The target is ribonuclease HII from Katanobacteria, a member of an enzyme family that cleaves RNA in RNA–DNA hybrids. Its binding site is mostly helical, with a few loop residues, and mixes charged, polar and hydrophobic side chains.

Target sequence: MRFPENFQIEKGLFLSKGYKYIAGVDEVGRGPLAGPLVVAAAILDIEKILGIEETLENRINDVEYMYKTNYKNITDSKKISPNKRTRTNEFLMQECLSFSIAEIDNDTIDREGMSVCVSRAFEKAVASLKISPEFIITDVVQIHAVEKDRQLNIIEGDLKSISVGAASIIAKVYRDNLMVEMDKKFPLYGFSSHKGYGTSRHIEALKLHGPCEIHRKSFEPLASFLHTC

Starting minibinder, 86 residues: LKEMKRSWKARKALNNASYATVWEALKATERQIKEGIENGSATPEEIRELIRIAQMYENELEVLDKIDEELMEEEARIDEMEEAAR

Folding the sequences together gives this model.
């Protein structure tokens, strides 16, 4: 059953601790040579999902299977196709109790470093939720502003937690759309295709045209190009 | 090489339009299922037929998604050929 695989953490927290508002938090854009770091936080309706799961456990019917099918795509954003990510994001925009997005631009990343930016973006995403979460789940990243007993930082959290999976999809769709728009402003680099990642096409464009305004000048190979000895 | 890009663009546009059409049809069918259950206005047999139609649309989306994956791979190859020609 698709729900049991990545809903069990949230189900357990709801049943054992009474937590209704569990936020999943995930980032995208640590590795690219250009564009922002993006962090999303998402709170799903755990009681609604539990009600669907209980119905399916008692008997499978075609209508409940259809609702479950929409939830099955809430997983690691990298494991589903771009079209499925877009459909799932549309569903999440209707079904989330709350979500938020935090951006940190390339200039801030260059000044302060990725580690500081990730920490700040995670805290900002959580703080920006309209519903204050009772518990937080992440993929590895510890949020220092949150008490240790109020968060769970899991290896492969986006696969193991439906909440982190939701945040993963929201962040990925948001950042991909930004990079498609950046391709219109800076058409020489192929941002609509590689989303700012260091593909061979991107590296060749950098050699030919130099960096643009959204490039992370502190990242290799740009740092080496700009400091050529 | 210009002819390859034109063909690719046409096939990508067609696949995108087909995907959008099927996606809207799936959403409309799912609304009909939801309303038929909530209102009690549809028989169990009518609901089963709507679910069969929804599954047909899901299957079509899977085919179009595979075609889109192939088109994205082809784009990468065309981009490499353009880069090499410079």
């Amino acid at each position: 059953m698709r729900f049991p695989e990545n809903f069990q953490i949230e189900k357990g927290l709801f049943l054992s601790k009474g937590y209704k508002y569990i936020a999943g938090v995930d980032e995208v854009g640590r590795g690219p040579l250009a564009g922002p770091l993006v962090v999303a936080a998402a709170i799903l309706d755990i009681e609604k999902i539990l009600g669907i799961e209980e119905t399916l456990e008692n008997r499978i019917n075609d209508v409940e299977y259809m609702y479950k099918t929409n939830y099955k795509n809430i997983t690691d954003s990298k494991k589903i196709s771009p079209n499925k990510r877009t459909r799932t994001n549309e569903f999440l925009m209707q079904e989330c109790l709350s979500f938020s997005i935090a951006e940190i631009d390339n200039d801030t990343i260059d000044r302060e470093g990725m580690s500081v930016c990730v920490s700040r973006a995670f805290e900002k995403a959580v703080a920006s939720l309209k519903i204050s979460p009772e518990f937080i789940i992440t993929d590895v990243v510890q949020i220092h502003a949150v008490e240790k007993d109020r968060q769970l930082n899991i290896i492969e959290g986006d696969l193991k937690s439906i909440s982190v999976g939701a945040a993963s999809i929201i962040a990925k769709v948001y950042r991909d759309n930004l990079m498609v728009e950046m391709d219109k402003k800076f058409p020489l680099y192929g941002f609509s295709s590689h989303k700012g990642y260091g593909t061979s096409r991107h590296i060749e464009a950098l050699k030919l045209h130099g960096p643009c305004e959204i490039h992370r000048k502190s990242f290799e190979p740009l740092a080496s190009f700009l400091h050529t000895c | 090489l210009k002819e390859m890009k034109r063909s690719w663009k046409a096939r990508k546009a067609l696949n995108n339009a087909s995907y959008a059409t099927v996606w809207e049809a799936l959403k409309a069918t799912e609304r009909q299922i939801k309303e038929g259950i909530e209102n009690g206005s549809a028989t169990p047999e009518e609901i089963r037929e709507l679910i069969r139609i929804a599954q047909m649309y899901e299957n079509e989306l899977e085919v179009l998604d595979k075609i889109d994956e192939e088109l994205m791979e082809e784009e990468a190859r065309i981009d490499e050929m353009e880069e090499a020609a410079r």

All structures and binding changes here are computed, not measured. Each mutant is made from and compared with the current lead, initially the starting design. Residues belong to the binder unless marked as the target's.

## Mutant 1

Problem: Is tryptophan 23 to lysine worth pursuing for binding?

Solution: No, it is predicted to bind far worse. In helix 1, Trp23 lies against target Arg87 and hydrogen-bonds to target Glu90. The mutant has no reliable placement, suggesting that a flexible positive charge cannot substitute for the broad ring, even near a glutamate.

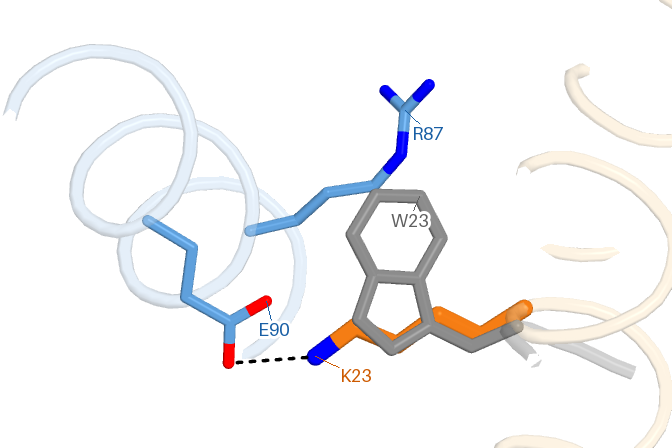
Tryptophan 23 to lysine, with the old side chain gray, the new one orange, and target Arg87 and Glu90 blue. Each close-up shows one of several predicted models, with close polar atoms joined by dashes; the text goes by what most predictions agree on, which may be fewer bonds.

## Mutant 2

Problem: Assess whether glutamate 30 to aspartate with lysine 34 to glycine is likely to gain or lose affinity.

Solution: It is predicted to lose affinity. Along helix 1, Glu30 rests on target Met66 and Lys34 grazes target Tyr67. The mutant's position is uncertain. Aspartate's shorter reach or glycine's tendency to loosen helices could be responsible.

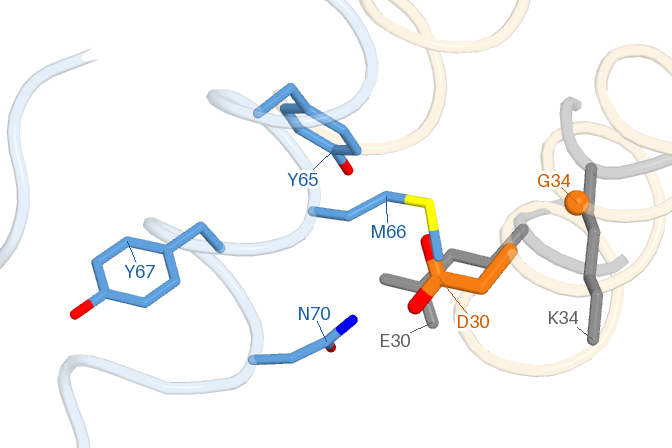
Glutamate 30 to aspartate and lysine 34 to glycine, with target Met66 and Tyr67.

## Mutant 3

Problem: Predict the consequence of methionine 72 to valine for target engagement.

Solution: Little change is expected, and the current lead stays. Met72 in helix 2 touches target Pro82, a contact the shorter valine does not maintain. Ile51 meanwhile gains packing against target Tyr65, which may offset the loss.

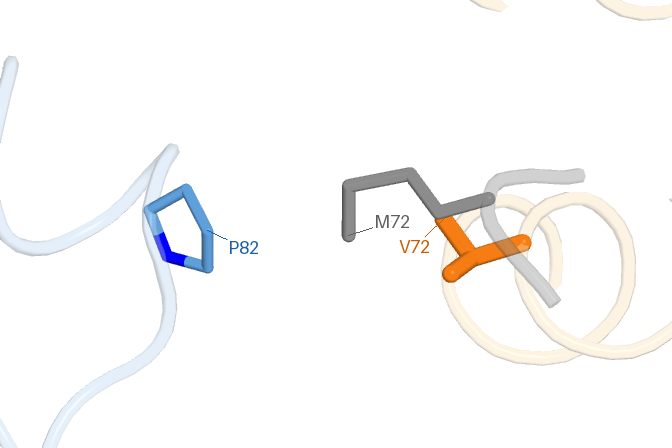
Methionine 72 to valine, with target Pro82.

## Mutant 4

Problem: Is aspartate 65 to serine worth pursuing for binding?

Solution: No, its computed binding is far worse. Asp65 in helix 2 hydrogen-bonds to target Ser81 and Asn83, and the mutant yields no dependable complex. Serine can also form hydrogen bonds, but probably lacks the reach and negative charge that suit this polar, basic stretch.

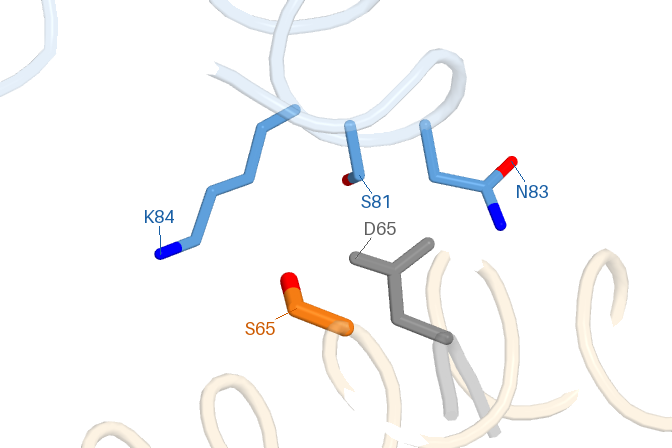
Aspartate 65 to serine, with target Ser81, Asn83 and Lys84.

## Mutant 5

Problem: Assess whether combining tyrosine 19 to glutamate, isoleucine 51 to glutamate and leucine 61 to glutamine is likely to gain or lose affinity.

Solution: A large loss is predicted. Tyr19 packs against target Asn83 and Arg87, hydrogen-bonding to the latter. Leu61 also meets that arginine, and Ile51 touches target Asp62. The mutant cannot be placed with confidence. Lost packing around the arginine and repulsion from the aspartate are both plausible causes.

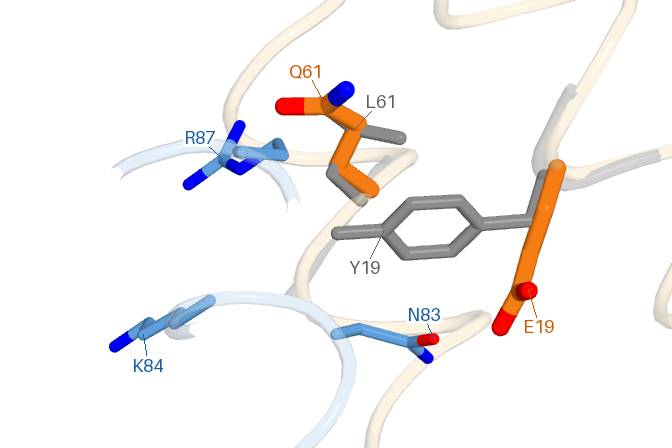
Tyrosine 19 to glutamate and leucine 61 to glutamine, overlaid on the earlier design's pose, with target Asn83 and Arg87.

## Mutant 6

Problem: Predict the consequence of tyrosine 19 to tryptophan with isoleucine 51 to leucine for target engagement.

Solution: Weaker engagement is expected. It is unclear what becomes of Tyr19's contacts with target Asn83 and Arg87, or Ile51's with target Asp62, because no trustworthy arrangement emerges. Both replacements keep their chemical class, so altered shape or the missing tyrosine hydroxyl may matter.

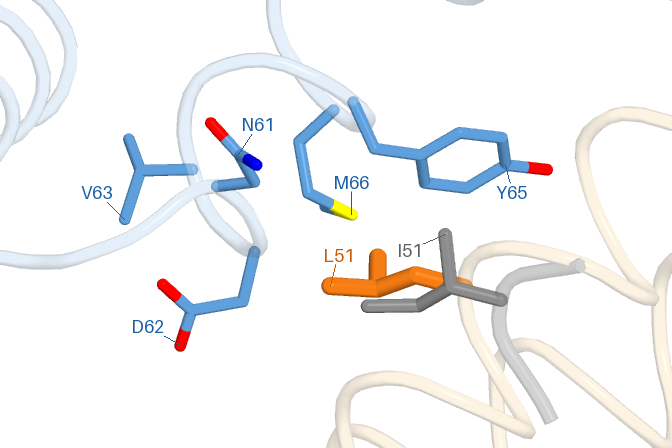
Isoleucine 51 to leucine, with target Asp62, Val63 and Tyr65.

## Mutant 7

Problem: Is glutamate 30 to tyrosine with isoleucine 51 to valine worth pursuing for binding?

Solution: Yes, it is predicted to bind better and becomes the current lead. Tyr30 keeps the contact with target Met66 and adds packing and a hydrogen bond with target Asn70. Val51 still touches target Asp62. Elsewhere, Asn16 and Asp68 gain hydrogen bonds to target Asn83, and Asp68 settles against target Ser81. Neither replacement can be credited alone.

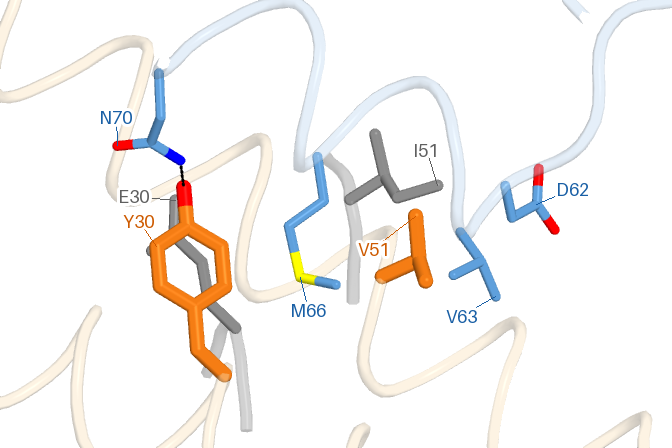
Glutamate 30 to tyrosine and isoleucine 51 to valine, with target Asp62, Met66 and Asn70.

## Mutant 8

Problem: Assess whether tryptophan 23 to glutamate is likely to gain or lose affinity.

Solution: Modelled affinity falls. Glu23 forms a salt bridge with target Arg87, but gives up the ring's packing against target Arg87 and Glu90 and its hydrogen bond to the latter. Tyr19 also loses its hold on the arginine. The charge pair apparently cannot repay these losses.

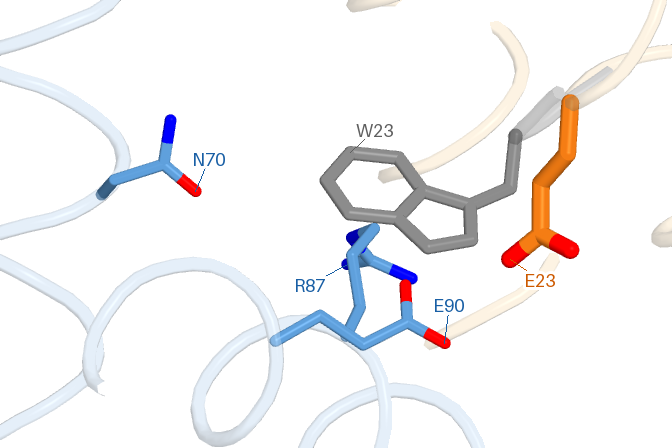
Tryptophan 23 to glutamate, with target Arg87 and Glu90.

## Mutant 9

Problem: Predict the consequence of tyrosine 19 to asparagine with tryptophan 23 to tyrosine for target engagement.

Solution: Much weaker engagement is predicted. Both original rings lie against target Arg87, and the mutant has no well-defined binding mode. Shrinking both may leave the arginine poorly covered, though this pair does not separate their effects.

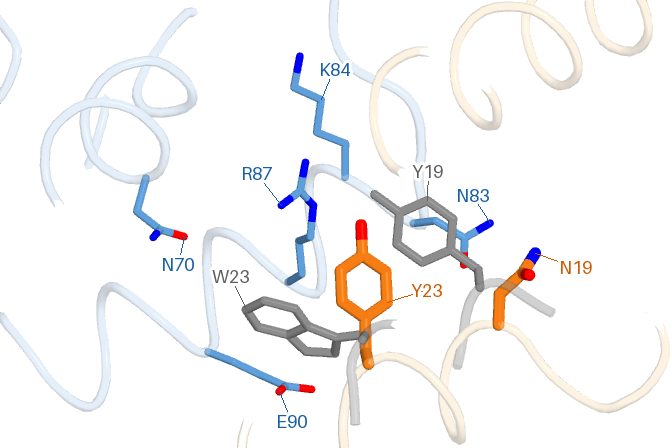
Tyrosine 19 to asparagine and tryptophan 23 to tyrosine, overlaid on the earlier design's pose, with target Asn83, Arg87 and Glu90.

## Mutant 10

Problem: Is combining tyrosine 19 to asparagine, valine 51 to isoleucine and glutamate 82 to tyrosine worth pursuing for binding?

Solution: Yes, computed binding improves, making this the current lead. Asn19 gives up tyrosine's packing against target Arg87 but hydrogen-bonds to both it and target Asn83. Residue 51 leaves target Asp62 and only brushes target Asn61, while residue 82, late in helix 2, has no lasting contact before or after. Glu69 gains packing against target Ser81. No single cause is isolated, but Asn19 appears acceptable with Trp23 present.

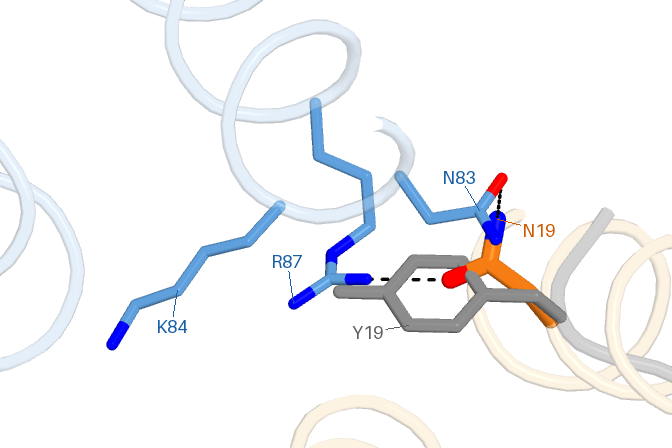
Tyrosine 19 to asparagine, with target Asn83, Lys84 and Arg87.

## Mutant 11

Problem: Assess whether tryptophan 23 to aspartate with methionine 72 to leucine is likely to gain or lose affinity.

Solution: Affinity is expected to drop sharply. Trp23 covers target Arg87 and Glu90, and Met72 meets target Pro82; the mutant's contacts remain unresolved. Losing tryptophan is the likelier cause, since single replacements there hurt while valine at 72 changes little.

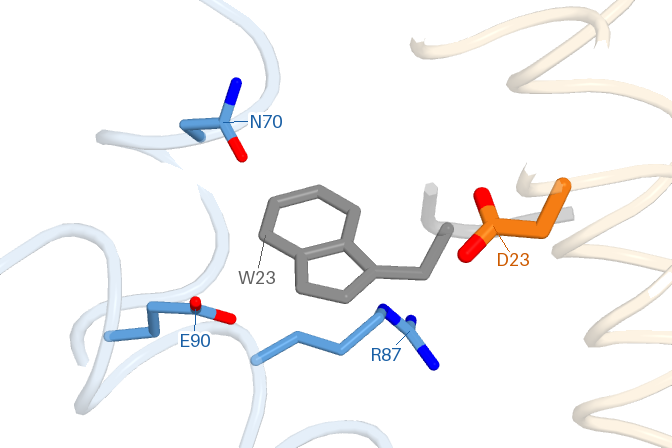
Tryptophan 23 to aspartate, overlaid on the earlier design's pose, with target Arg87 and Glu90.

## Mutant 12

Problem: Predict the consequence of tyrosine 30 to glutamate for target engagement.

Solution: Far stronger engagement is predicted, and this becomes the current lead. Glu30 still rests on target Met66 but lacks tyrosine's hydrogen bond to target Asn70. Far away in helix 2, Glu75 gains packing against target Ser193, and Asp79 hydrogen-bonds to that serine and meets target Thr199, while Glu83 loses its packing against target Ser200.

Local contacts do not explain the gain; the binder may sit differently overall. Because this reverses part of mutant 7, it also cautions against crediting that improvement to tyrosine.

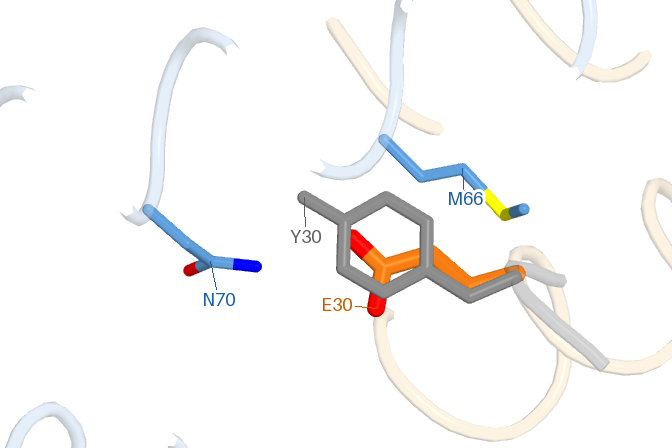
Tyrosine 30 to glutamate, with target Met66 and Asn70.

## Mutant 13

Problem: Is combining glutamate 30 to leucine, aspartate 79 to glutamate and tyrosine 82 to glutamate worth pursuing for binding?

Solution: No, modelled binding is far worse. Leu30 preserves the contact with target Met66. Asp79 engages target Ser193, Thr199 and Arg201, including a salt bridge to the arginine, whereas Glu79 merely skims the serine. Tyr82, which lies against target Ser200 and Arg201 in the current lead, gives way to a glutamate without a stable partner. The damage probably centres on this end of helix 2, although no replacement is isolated.

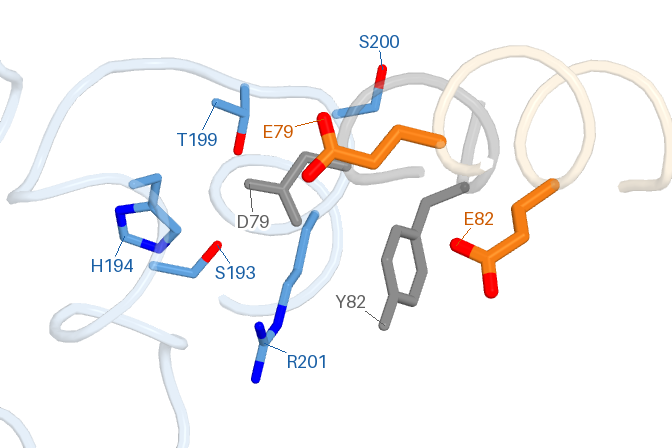
Aspartate 79 to glutamate and tyrosine 82 to glutamate, with target Ser193, Thr199, Ser200 and Arg201.

## Mutant 14

Problem: Assess whether glutamate 83 to valine is likely to gain or lose affinity.

Solution: It is predicted to lose affinity. Near the end of helix 2, Glu83 hardly reaches target Ser200, while Val83 packs against target Arg201 and Glu204. However, Asp79 loses its contact with target Thr199 and its backbone hydrogen bond to target Arg201, and Glu24 approaches the like-charged target Glu90. These costs seem to outweigh the new contacts.

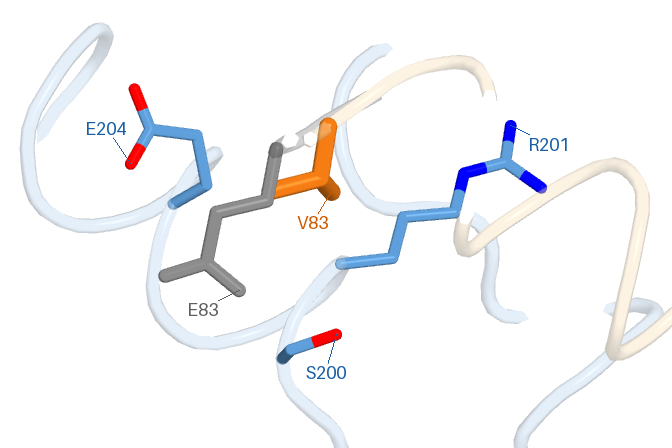
Glutamate 83 to valine, with the old binder overlaid on the new pose beside target Ser200, Arg201 and Glu204.

## Mutant 15

Problem: Predict the consequence of alanine 54 to tyrosine for target engagement.

Solution: Engagement is expected to weaken. Ala54 in helix 2 lightly touches target Tyr65. Tyr54 reaches target Met66, and Lys34 gains packing against target Tyr67. Yet Glu75 loses its packing against target Ser193, and Asp79 loses the same contacts as in mutant 14. Added bulk may shift the distant end of the helix.

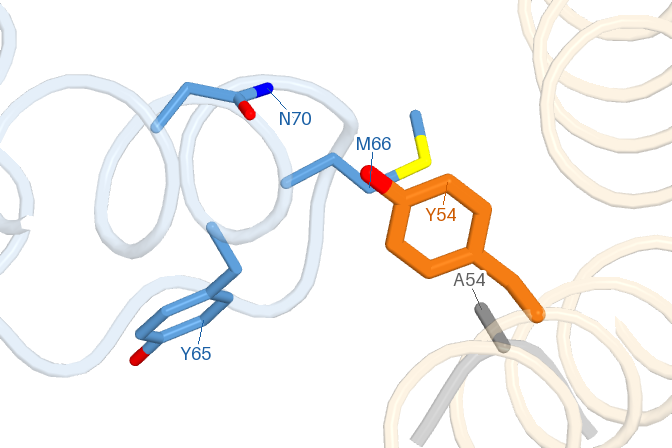
Alanine 54 to tyrosine, with target Tyr65, Met66 and Asn70.

## Mutant 16

Problem: Is leucine 61 to phenylalanine with glutamate 69 to threonine worth pursuing for binding?

Solution: No, it is predicted to bind far worse. In mid-helix 2, Leu61 meets target Arg87 and Glu69 meets target Ser81. No convincing complex emerges for the mutant. Phenylalanine may crowd the arginine, or the branched threonine may weaken the helix.

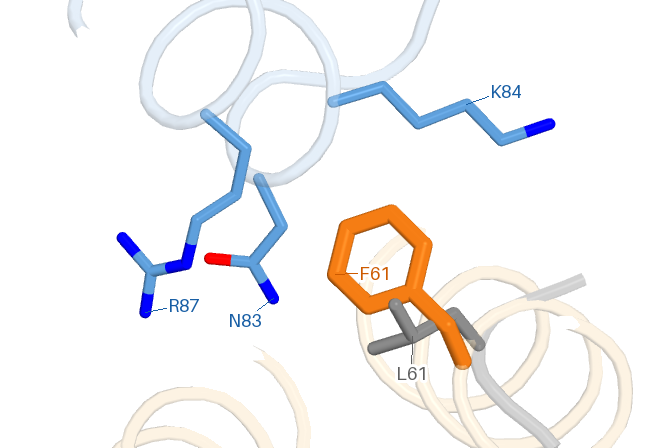
Leucine 61 to phenylalanine, with target Asn83, Lys84 and Arg87.

## Mutant 17

Problem: Assess whether glutamate 69 to leucine with aspartate 79 to phenylalanine is likely to gain or lose affinity.

Solution: Computed affinity falls. Leu69 retains the contact with target Ser81. Phe79 still lies against target Arg201 but lacks aspartate's salt bridge and hydrogen bonds, while Glu75 and Glu80 lose packing against target Ser193 and Thr199, respectively. Disruption of this polar network is the likelier cause, though the replacements are not tested separately.

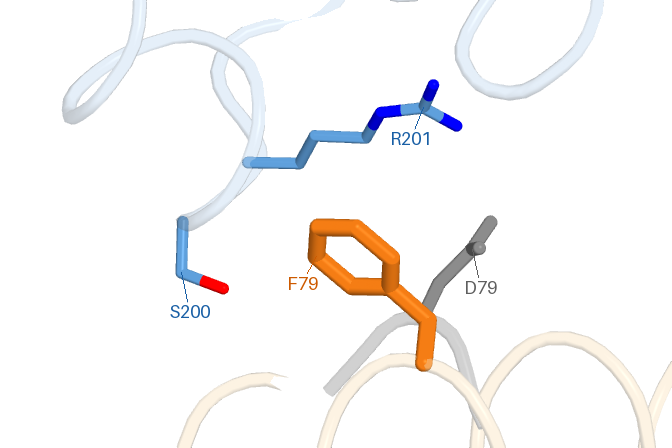
Aspartate 79 to phenylalanine, with the old binder overlaid on the new pose beside target Ser200 and Arg201.

## What the predictions favor

The best design is mutant 12, with a confidently modelled interface and far better predicted binding than the start. Its net replacements are tyrosine 19 to asparagine and glutamate 82 to tyrosine.

Final sequence: LKEMKRSWKARKALNNASNATVWEALKATERQIKEGIENGSATPEEIRELIRIAQMYENELEVLDKIDEELMEEEARIDEMYEAAR

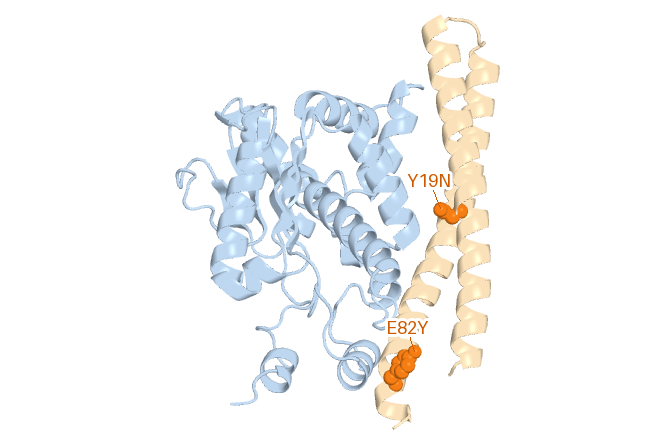
The final complex, with the target pale blue, the binder pale orange and side chains differing from the start as orange spheres.

At the centre of the site, the predictions favor tryptophan at 23 against target Arg87 and Glu90, supported by Leu61 beside the arginine and Lys27 paired with the glutamate. The neighboring polar stretch, from target Ser81 to Arg87, suits aspartate at 65 and hydrogen-bonding partners such as Asn16, Asn19 and Asp68.

At one end, they favor glutamate at 30 against target Met66, with hydrophobic Ile33, Ile37 and Ile51 nearby and a small residue at 54. At the other, they favor the short, acidic Asp79 among target Ser193, Thr199 and Arg201, flanked by Glu75, Glu80 and the aromatic Tyr82. Position 72 appears more tolerant.

The predictions argue against replacing Trp23 or Asp65, against adding bulk at 54 and, less certainly, 61, and against new packing that comes at the expense of the polar network around Asp79.